# Reworking a nanobody loop by loop against primosomal replication protein N

The target was primosomal replication protein N from Betaproteobacteria, a protein that helps restart stalled DNA replication; the chain used here may be a single domain of it. Everything reported below, structures and outcomes alike, was computed, and nothing was measured at the bench.

Target sequence: MNNRLQLSAVVIARDSLRYTPAGIAAVEFELEHRSTQTEADAARLVQLNLQAISFGAVALQVMALPLGAPSGEPGQQIQFEGFLAPARKGARLSVFHVTAVLGEPAAS

The binder was a nanobody of 126 residues, numbered sequentially along the chain rather than by an antibody scheme.

Starting design: DVQLVESGGGLVQAGGSLRVSCAASGRTSDVLRMGWFRQAPGKEREFVAAILWDFGIMYYADSVKGRFTISRDSAKNTVYLQMNSLKPEDTAVYYCAARTSGPIPGYDEERKYDYWGQGTQVTVSS

The predicted pose of the binder on its target:
Amino acid sequence: MNNRLQLSAVVIARDSLRYTPAGIAAVEFELEHRSTQTEADAARLVQLNLQAISFGAVALQVMALPLGAPSGEPGQQIQFEGFLAPARKGARLSVFHVTAVLGEPAAS
Amino acid sequence: DVQLVESGGGLVQAGGSLRVSCAASGRTSDVLRMGWFRQAPGKEREFVAAILWDFGIMYYADSVKGRFTISRDSAKNTVYLQMNSLKPEDTAVYYCAARTSGPIPGYDEERKYDYWGQGTQVTVSS
Repeated sequence: MNNRLQLSAVVIARDSLRYTPAGIAAVEFELEHRSTQTEADAARLVQLNLQAISFGAVALQVMALPLGAPSGEPGQQIQFEGFLAPARKGARLSVFHVTAVLGEPAAS
Repeated sequence: DVQLVESGGGLVQAGGSLRVSCAASGRTSDVLRMGWFRQAPGKEREFVAAILWDFGIMYYADSVKGRFTISRDSAKNTVYLQMNSLKPEDTAVYYCAARTSGPIPGYDEERKYDYWGQGTQVTVSS
């Protein structure tokens, strides 16, 4: 069964790079997504924030990304791929586990 | 709906060790990160250490790195702070804090923690 989310977003907050007890690089960060979506033939402005985490080489890639300002203003969004999981077993809050940075969107 | 109870504070001589504990109860499955802050008389509360619950990622203030160790016992929903090589400057009330909601970054920002314990006094004599 698929659990694959792709999302264009700006990294608006990021903790320092750390390591799991097993020695795997890890970074906790926050993503902000902004878009206009079409739903039932109506335009819908979407702004959402997601908690995210990455491990290993992807964590290093995330550490190198530009950090945007938290605001309602649009920023340059980068495409991310990963999966959603509870923040911990039994938690209601989901975290976006980013497993790939797909790159910058095309210049408009 | 999360309660935090600290224990283990006390009086200790400089160079000594002490372990403080914080037991979480209530809706503990929502606890994402737990941390320790401390406040000395006349000073602002400052960050000491934090642990991200699920993955065990640990953070320390520079002033305690190499001397203090944070750890957790998932079965007991308890975090520990092992304090070694204690200095008089470590004298403070030590507060346990928990984060249950919102964005994960900000491990050292007290406003990012939703629940707080009552504190436990640690006194280091010279």

The modelled nanobody sat across a mixed surface of the target. At its center, CDR2 placed F55 against a greasy patch made by the target's I53, F55 and H97, while L52, I57 and Y59 covered the target's E28, R18 and A26. W53 and D54 lay on the target's R88, in a loop rich in basic residues. CDR1 ran along that same loop: T28 and V31 made backbone hydrogen bonds to the target's R88, S29 rested on G90, and L32 on A87. R33 reached away from it to form salt bridges with the target's acidic D15 and E28. CDR3 covered the other side, with P103, I104, P105 and Y107 spread over the target's A13, D15, E28, F29, E30, Q51 and V95. Two binder residues, R27 and K65, sat near target arginines of like charge, R92 and R18.

Each candidate below was compared with the incumbent, the best design up to that point, beginning with the starting design.

## P105T

The first substitution was in CDR3, where the binder's P105 lay against the target's A13, R14, F29 and E30. Introducing P105T into the binder was predicted to raise its affinity for the target, and the candidate became the incumbent. T105 now rested on the target's D15, E28 and F29. Nearby, I104 gained a backbone hydrogen bond to Q51, D30 a side-chain hydrogen bond to the backbone of R92, and L32 a contact with L93, while R33 lost its salt bridge with D15. Proline is unusually rigid, so its removal may have let the loop settle more closely.

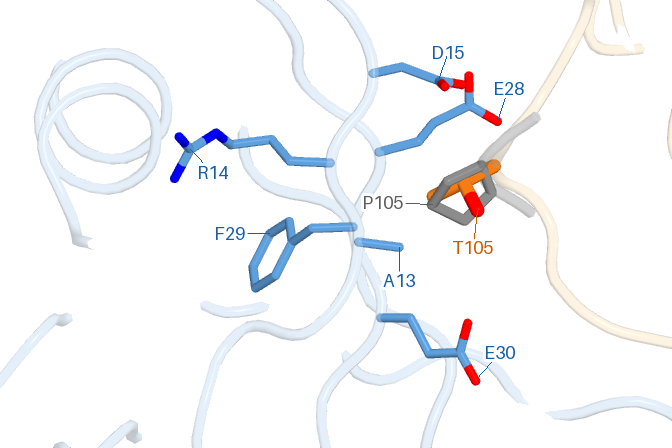
Close-up of P105T, with the old side chain in gray, the new one in orange and the target's A13, R14, D15, E28, F29 and E30 in blue. Throughout, dashed lines are the polar contacts of just the one model drawn; some don't hold up in repeat predictions, and the text doesn't count them.

## I104L

One position earlier in CDR3, the binder's I104 touched the target's E28 and Q51 and held a backbone hydrogen bond to Q51. Binding to the target was examined for the I104L candidate, and the predicted result was parity with the incumbent, which stayed in place. L104 kept the backbone bond and the contact with Q51, gave up E28, and moved onto the target's L93 and V95. Isoleucine and leucine are equally greasy and nearly the same size, so a small effect would be unsurprising.

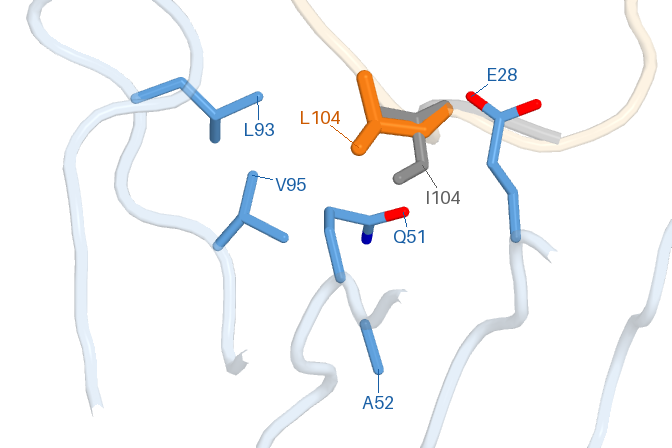
Close-up of I104L, with the target's E28, Q51, A52, L93 and V95.

## T28I

In CDR1, the binder's T28 met the target through a backbone hydrogen bond to R88, with no side-chain contact recorded. The T28I candidate was expected to bind the target about as well as the incumbent, and was not carried forward. I28 made the same backbone bond. Farther off, the binder's Y107 gained a hydrogen bond to the target's R18 and N77 lost one to R88. Because the contact here came from the backbone, the swap of a polar side chain for a greasy one probably mattered little.

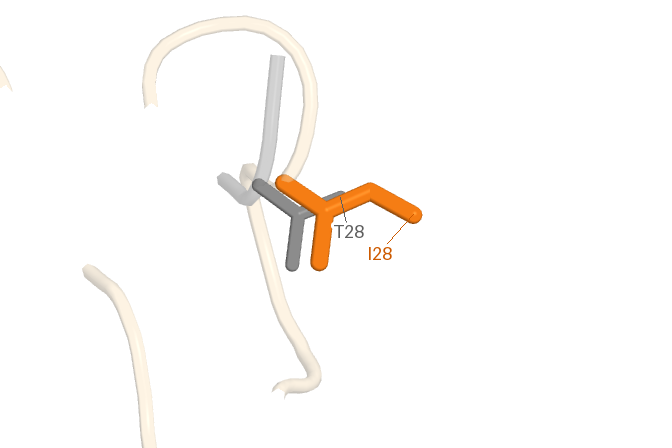
Close-up of T28I, where no target residue lies close enough to be drawn.

## D54M

The binder's D54, in CDR2, lay against the target's R88. D54M vs. the incumbent, in predicted binding: a tie, and D54 was retained. M54 covered R88 as before. The substitution gave up a negative charge beside an arginine but brought a longer side chain, and those two effects may have cancelled.

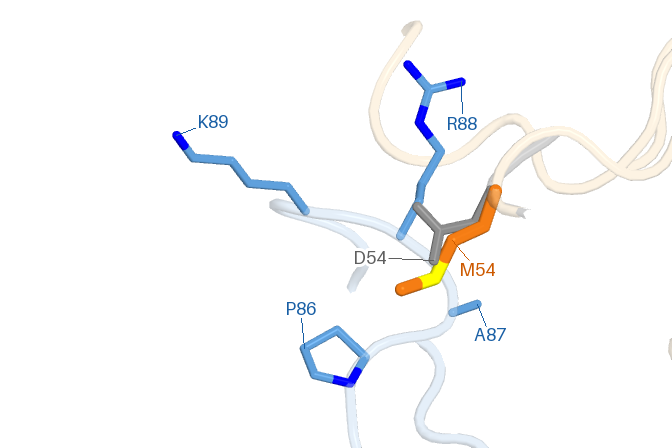
Close-up of D54M, with the target's P86, A87, R88 and K89.

## F55S

The binder's F55, next along CDR2, filled the greasy patch formed by the target's I53, F55 and H97. (Both chains happen to have a phenylalanine numbered 55.) Introducing F55S into the binder was predicted to lower its affinity for the target by a large margin, and the incumbent stood. The model could not place S55 reliably, so its new contacts are unknown. The likely cause is plain enough: serine is small and polar, and cannot replace a large aromatic ring on a hydrophobic surface.

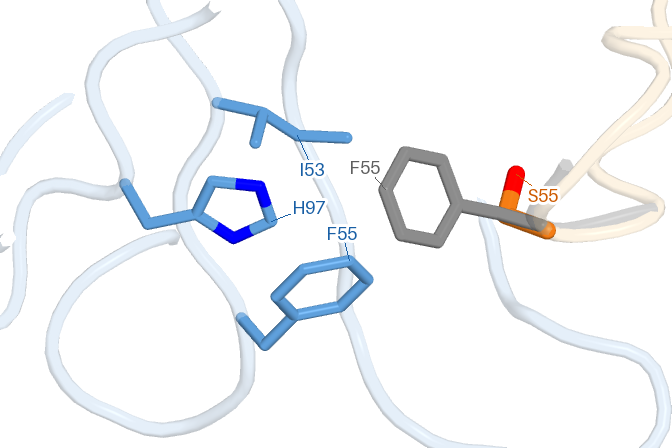
Close-up of F55S, with the target's I53, F55 and H97.

## Y59N

At the end of CDR2, the binder's Y59 covered the target's R18 and made a hydrogen bond to E28. Binding to the target was examined for the Y59N candidate, and the predicted result was a draw with the incumbent, so Y59 remained. N59 still touched R18 but no longer bonded to E28. Neither the ring nor that hydrogen bond therefore seemed essential in this setting; the contacts do not show what made up for them.

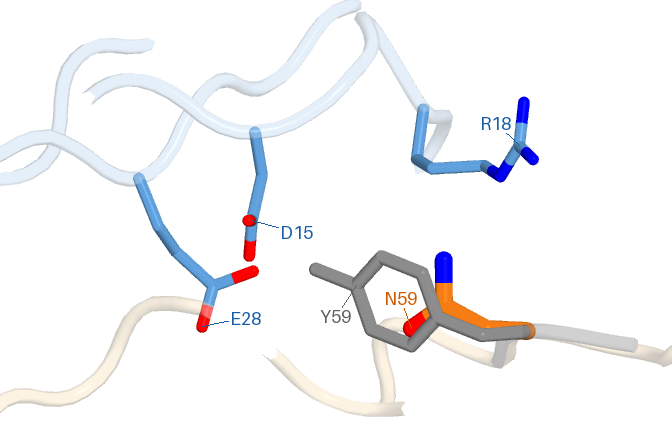
Close-up of Y59N, with the target's D15, R18 and E28.

## D54E

This candidate returned to the binder's D54, still resting on the target's R88. The D54E candidate was expected to bind the target more tightly than the incumbent, and it took over that role. E54 touched the same arginine. Glutamate keeps the negative charge of aspartate and adds length, so a plausible reading is that it suited the basic R88 by offering charge and reach together, where methionine had offered reach alone.

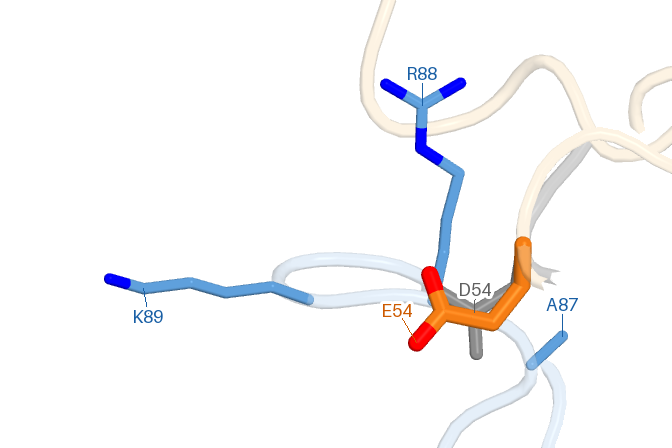
Close-up of D54E, with the target's A87, R88 and K89.

## P103R

In CDR3, the binder's P103 leaned on the target's E30. P103R vs. the incumbent, in predicted binding: no clear difference, and P103 was kept. R103 formed a salt bridge with E30 and also covered Q51, while the neighboring T105 lost its contact with the target's A13. The new pairing of opposite charges looked attractive, but its benefit may have been offset by that loss or by the cost of stripping water from the charged groups.

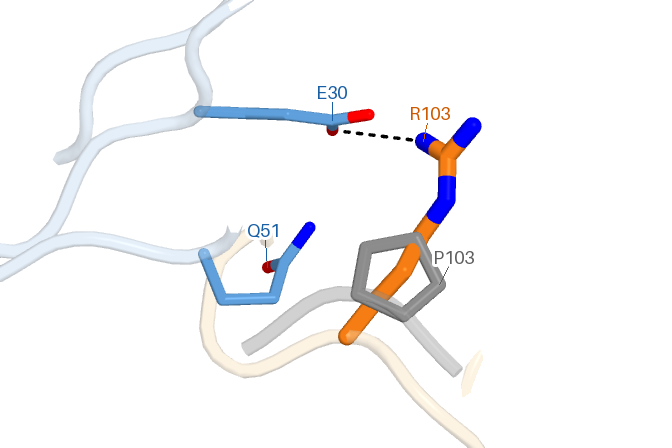
Close-up of P103R, with the target's E30 and Q51.

## S29T

The binder's S29, in CDR1, rested on the target's G90. Introducing S29T into the binder was predicted to leave its affinity for the target about unchanged, and the incumbent carried on. T29 sat on the same glycine. The substitution adds only one methyl group, and glycine has no side chain for it to grip, which probably explains the small effect.

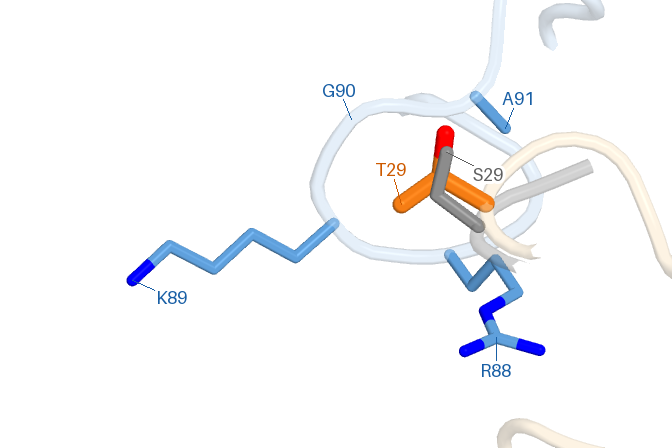
Close-up of S29T, with the target's R88, K89, G90 and A91.

## I104L, on the D54E background

The earlier CDR3 substitution was tried again, now in an incumbent that differed from the previous one only by D54E. Here the binder's I104 touched the target's E28, Q51 and V95 and kept its backbone hydrogen bond to Q51. Binding to the target was examined for this I104L candidate, and the predicted result was a gain over the incumbent, so L104 was carried forward. L104 retained the backbone bond and touched Q51 and L93, while T105 lost its contact with E28. Leucine's differently branched side chain may fit L93 better, but the same contact had appeared in the earlier attempt. The contacts do not explain why the two outcomes differed.

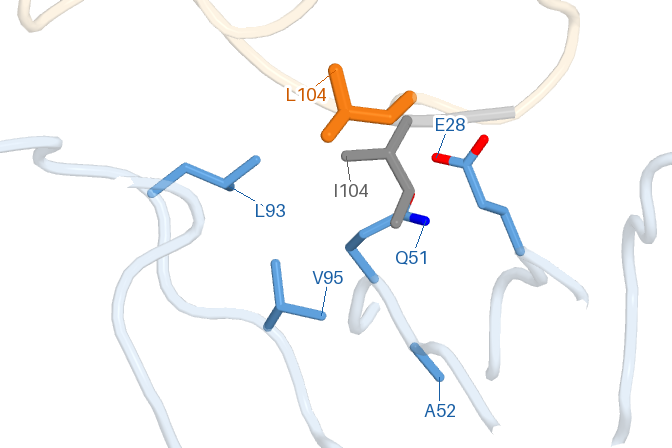
Close-up of I104L on the D54E background, with the target's E28, Q51, A52, L93 and V95.

## R27D

The binder's R27, at the start of CDR1, sat near the target's R92, positive beside positive. The R27D candidate was expected to bind the target about as well as the incumbent, and R27 stayed. D27 made no lasting contact with the target. Reversing the charge removed the apparent repulsion and should in principle favor an arginine, so the flat outcome suggests that this pair interacted only weakly.

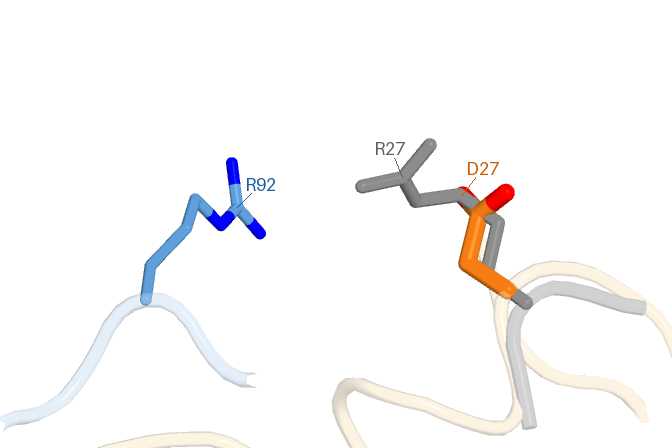
Close-up of R27D, with the target's R92.

## G56E

In CDR2, the binder's G56 made only marginal contact with the target's P21. G56E vs. the incumbent, in predicted binding: advantage to the candidate, which became the new incumbent. E56 lay firmly against P21. Glycine has no side chain to offer, so the likely gain came from added contact surface; with no other residue tested there, the value of glutamate's charge remains open.

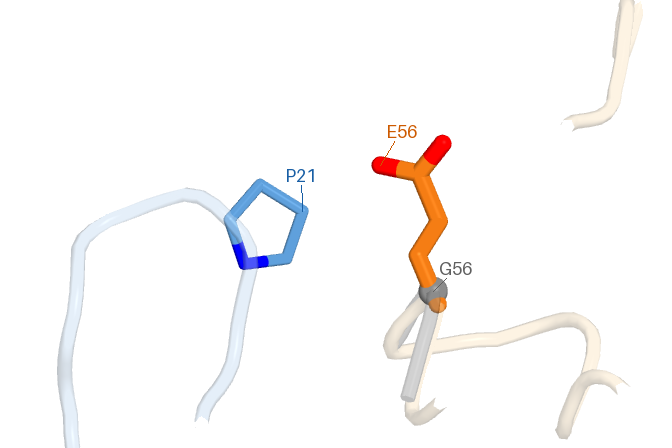
Close-up of G56E, with the target's P21.

## R33K

The binder's R33, in CDR1, held a salt bridge with the target's E28. Introducing R33K into the binder was predicted to raise its affinity for the target, and K33 was carried forward. It formed the same salt bridge. Lysine preserves the positive charge that E28 calls for, but the listed contacts do not reveal why it should do better than arginine.

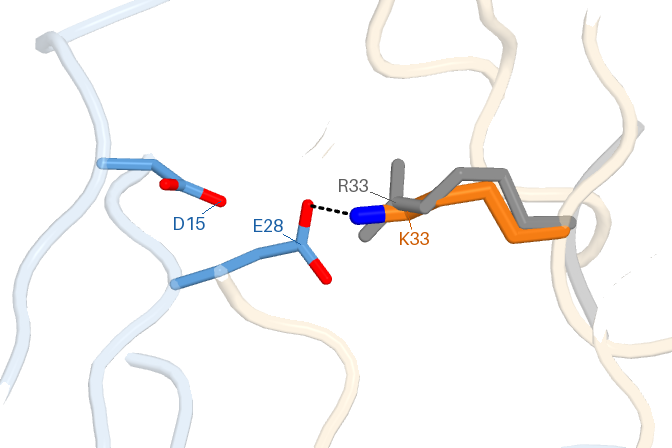
Close-up of R33K, with the target's D15 and E28.

## K33Q

The same position was then changed again, starting from K33 and its salt bridge with the target's E28. Binding to the target was examined for the K33Q candidate, and the predicted result was a large loss relative to the incumbent, which kept K33. Q33 hardly met E28. T105 picked up a contact with the target's D15, while Y59 lost one there. Glutamine is polar but uncharged, so the probable cause was the loss of a positive charge facing an acidic residue.

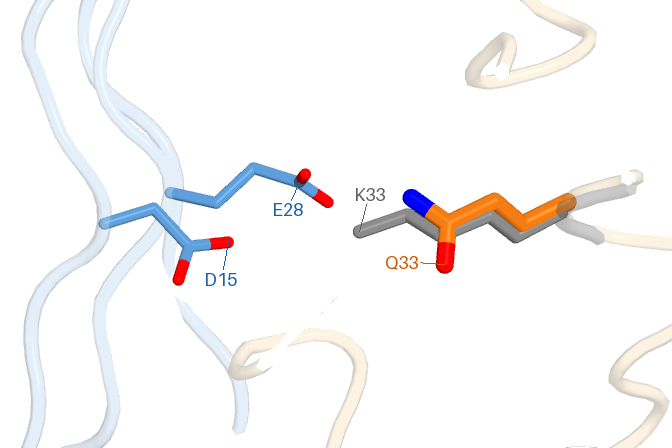
Close-up of K33Q, with the target's D15 and E28.

## T105V

Back in CDR3, the binder's T105 now touched the target's A13 and F29 and made a hydrogen bond to E30. The T105V candidate was expected to bind the target about as well as the incumbent, and T105 was retained. V105 lost the hydrogen bond but spread over A13, R14, D15, F29 and E30. Valine is close to threonine in size and greasier, so wider packing may have compensated for the missing hydroxyl.

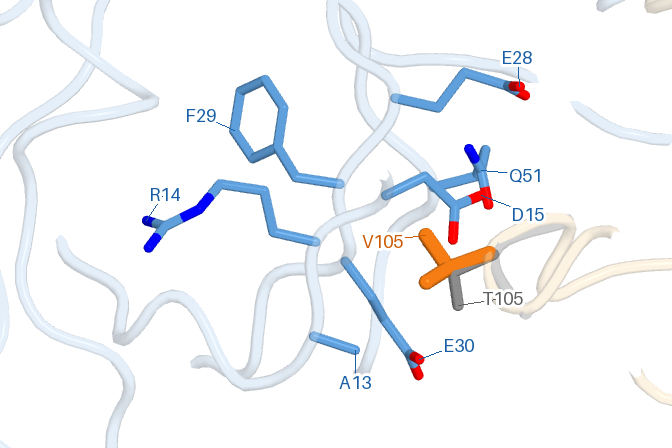
Close-up of T105V, with the target's A13, R14, D15, E28, F29, E30 and Q51.

## Y59R

The last candidate altered the binder's Y59, which covered the target's D15 and R18 and made a hydrogen bond to E28. Y59R vs. the incumbent, in predicted binding: a large advantage to the incumbent, so Y59 stayed. Yet R59 appeared well connected, with a salt bridge to E28, a hydrogen bond to the backbone of S16, and contacts with D15 and R18. Around it, K33 gained a salt bridge with D15, L104 touched E28, T105 touched D15, and P103 left E30. The contact gains do not account for the loss; one possible reason is the new positive charge placed against the target's R18, a penalty that neutral asparagine would have avoided.

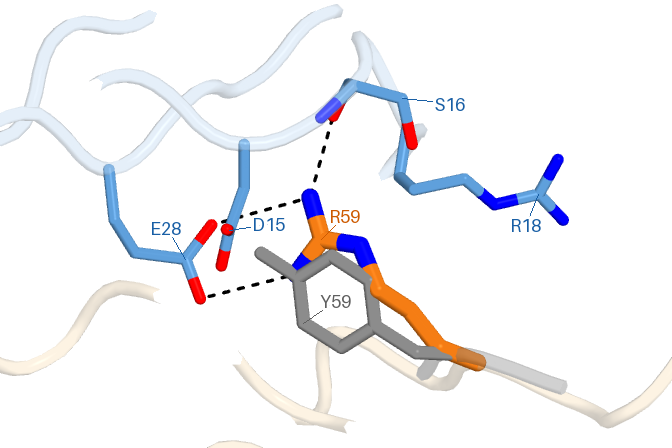
Close-up of Y59R, with the target's D15, S16, R18 and E28.

## The final design

The best design combined R33K, D54E, G56E, I104L and P105T, and was predicted to bind far better than the starting design.

Final sequence: DVQLVESGGGLVQAGGSLRVSCAASGRTSDVLKMGWFRQAPGKEREFVAAILWEFEIMYYADSVKGRFTISRDSAKNTVYLQMNSLKPEDTAVYYCAARTSGPLTGYDEERKYDYWGQGTQVTVSS

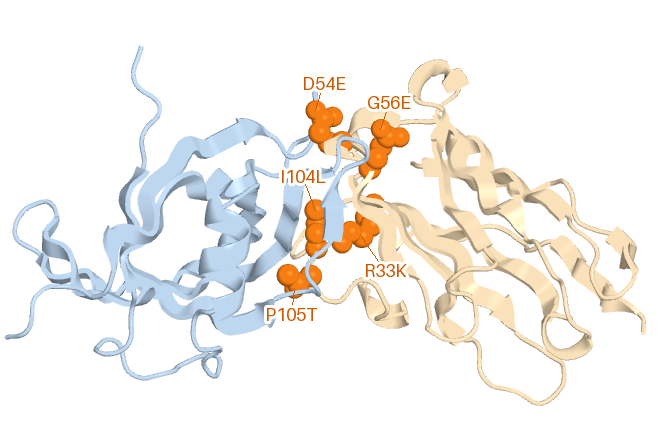
The whole final complex, with the target in pale blue, the binder in pale orange, and the side chains that differ from the start as orange spheres.

## What this target wants from a binder

The predictions favor a large aromatic residue at binder position 55, set into the target's I53, F55 and H97; a small polar one there was heavily penalized. They also favor a positive charge at position 33, facing the target's E28, with lysine ahead of arginine and neutral glutamine far behind.

Beside the target's basic R88, position 54 favored a long, acidic side chain: glutamate beat aspartate, while methionine only matched it. At position 56, a side chain that reaches the target's P21 was better than none, though only glutamate was tried.

In CDR3, position 105 favored threonine over proline, and valine did equally well, so the hydroxyl seems dispensable. Position 104 suits a greasy residue near the target's Q51 and L93; the preference for leucine over isoleucine appeared in only one of two backgrounds and deserves caution.

Position 59 tolerated tyrosine or asparagine, but arginine is best avoided there, close to the target's R18. Positions 27, 28, 29 and 103 were forgiving of the single substitutions tried. Position 103 and position 59 carry the same warning: a new salt bridge in the model did not, by itself, predict a better binder.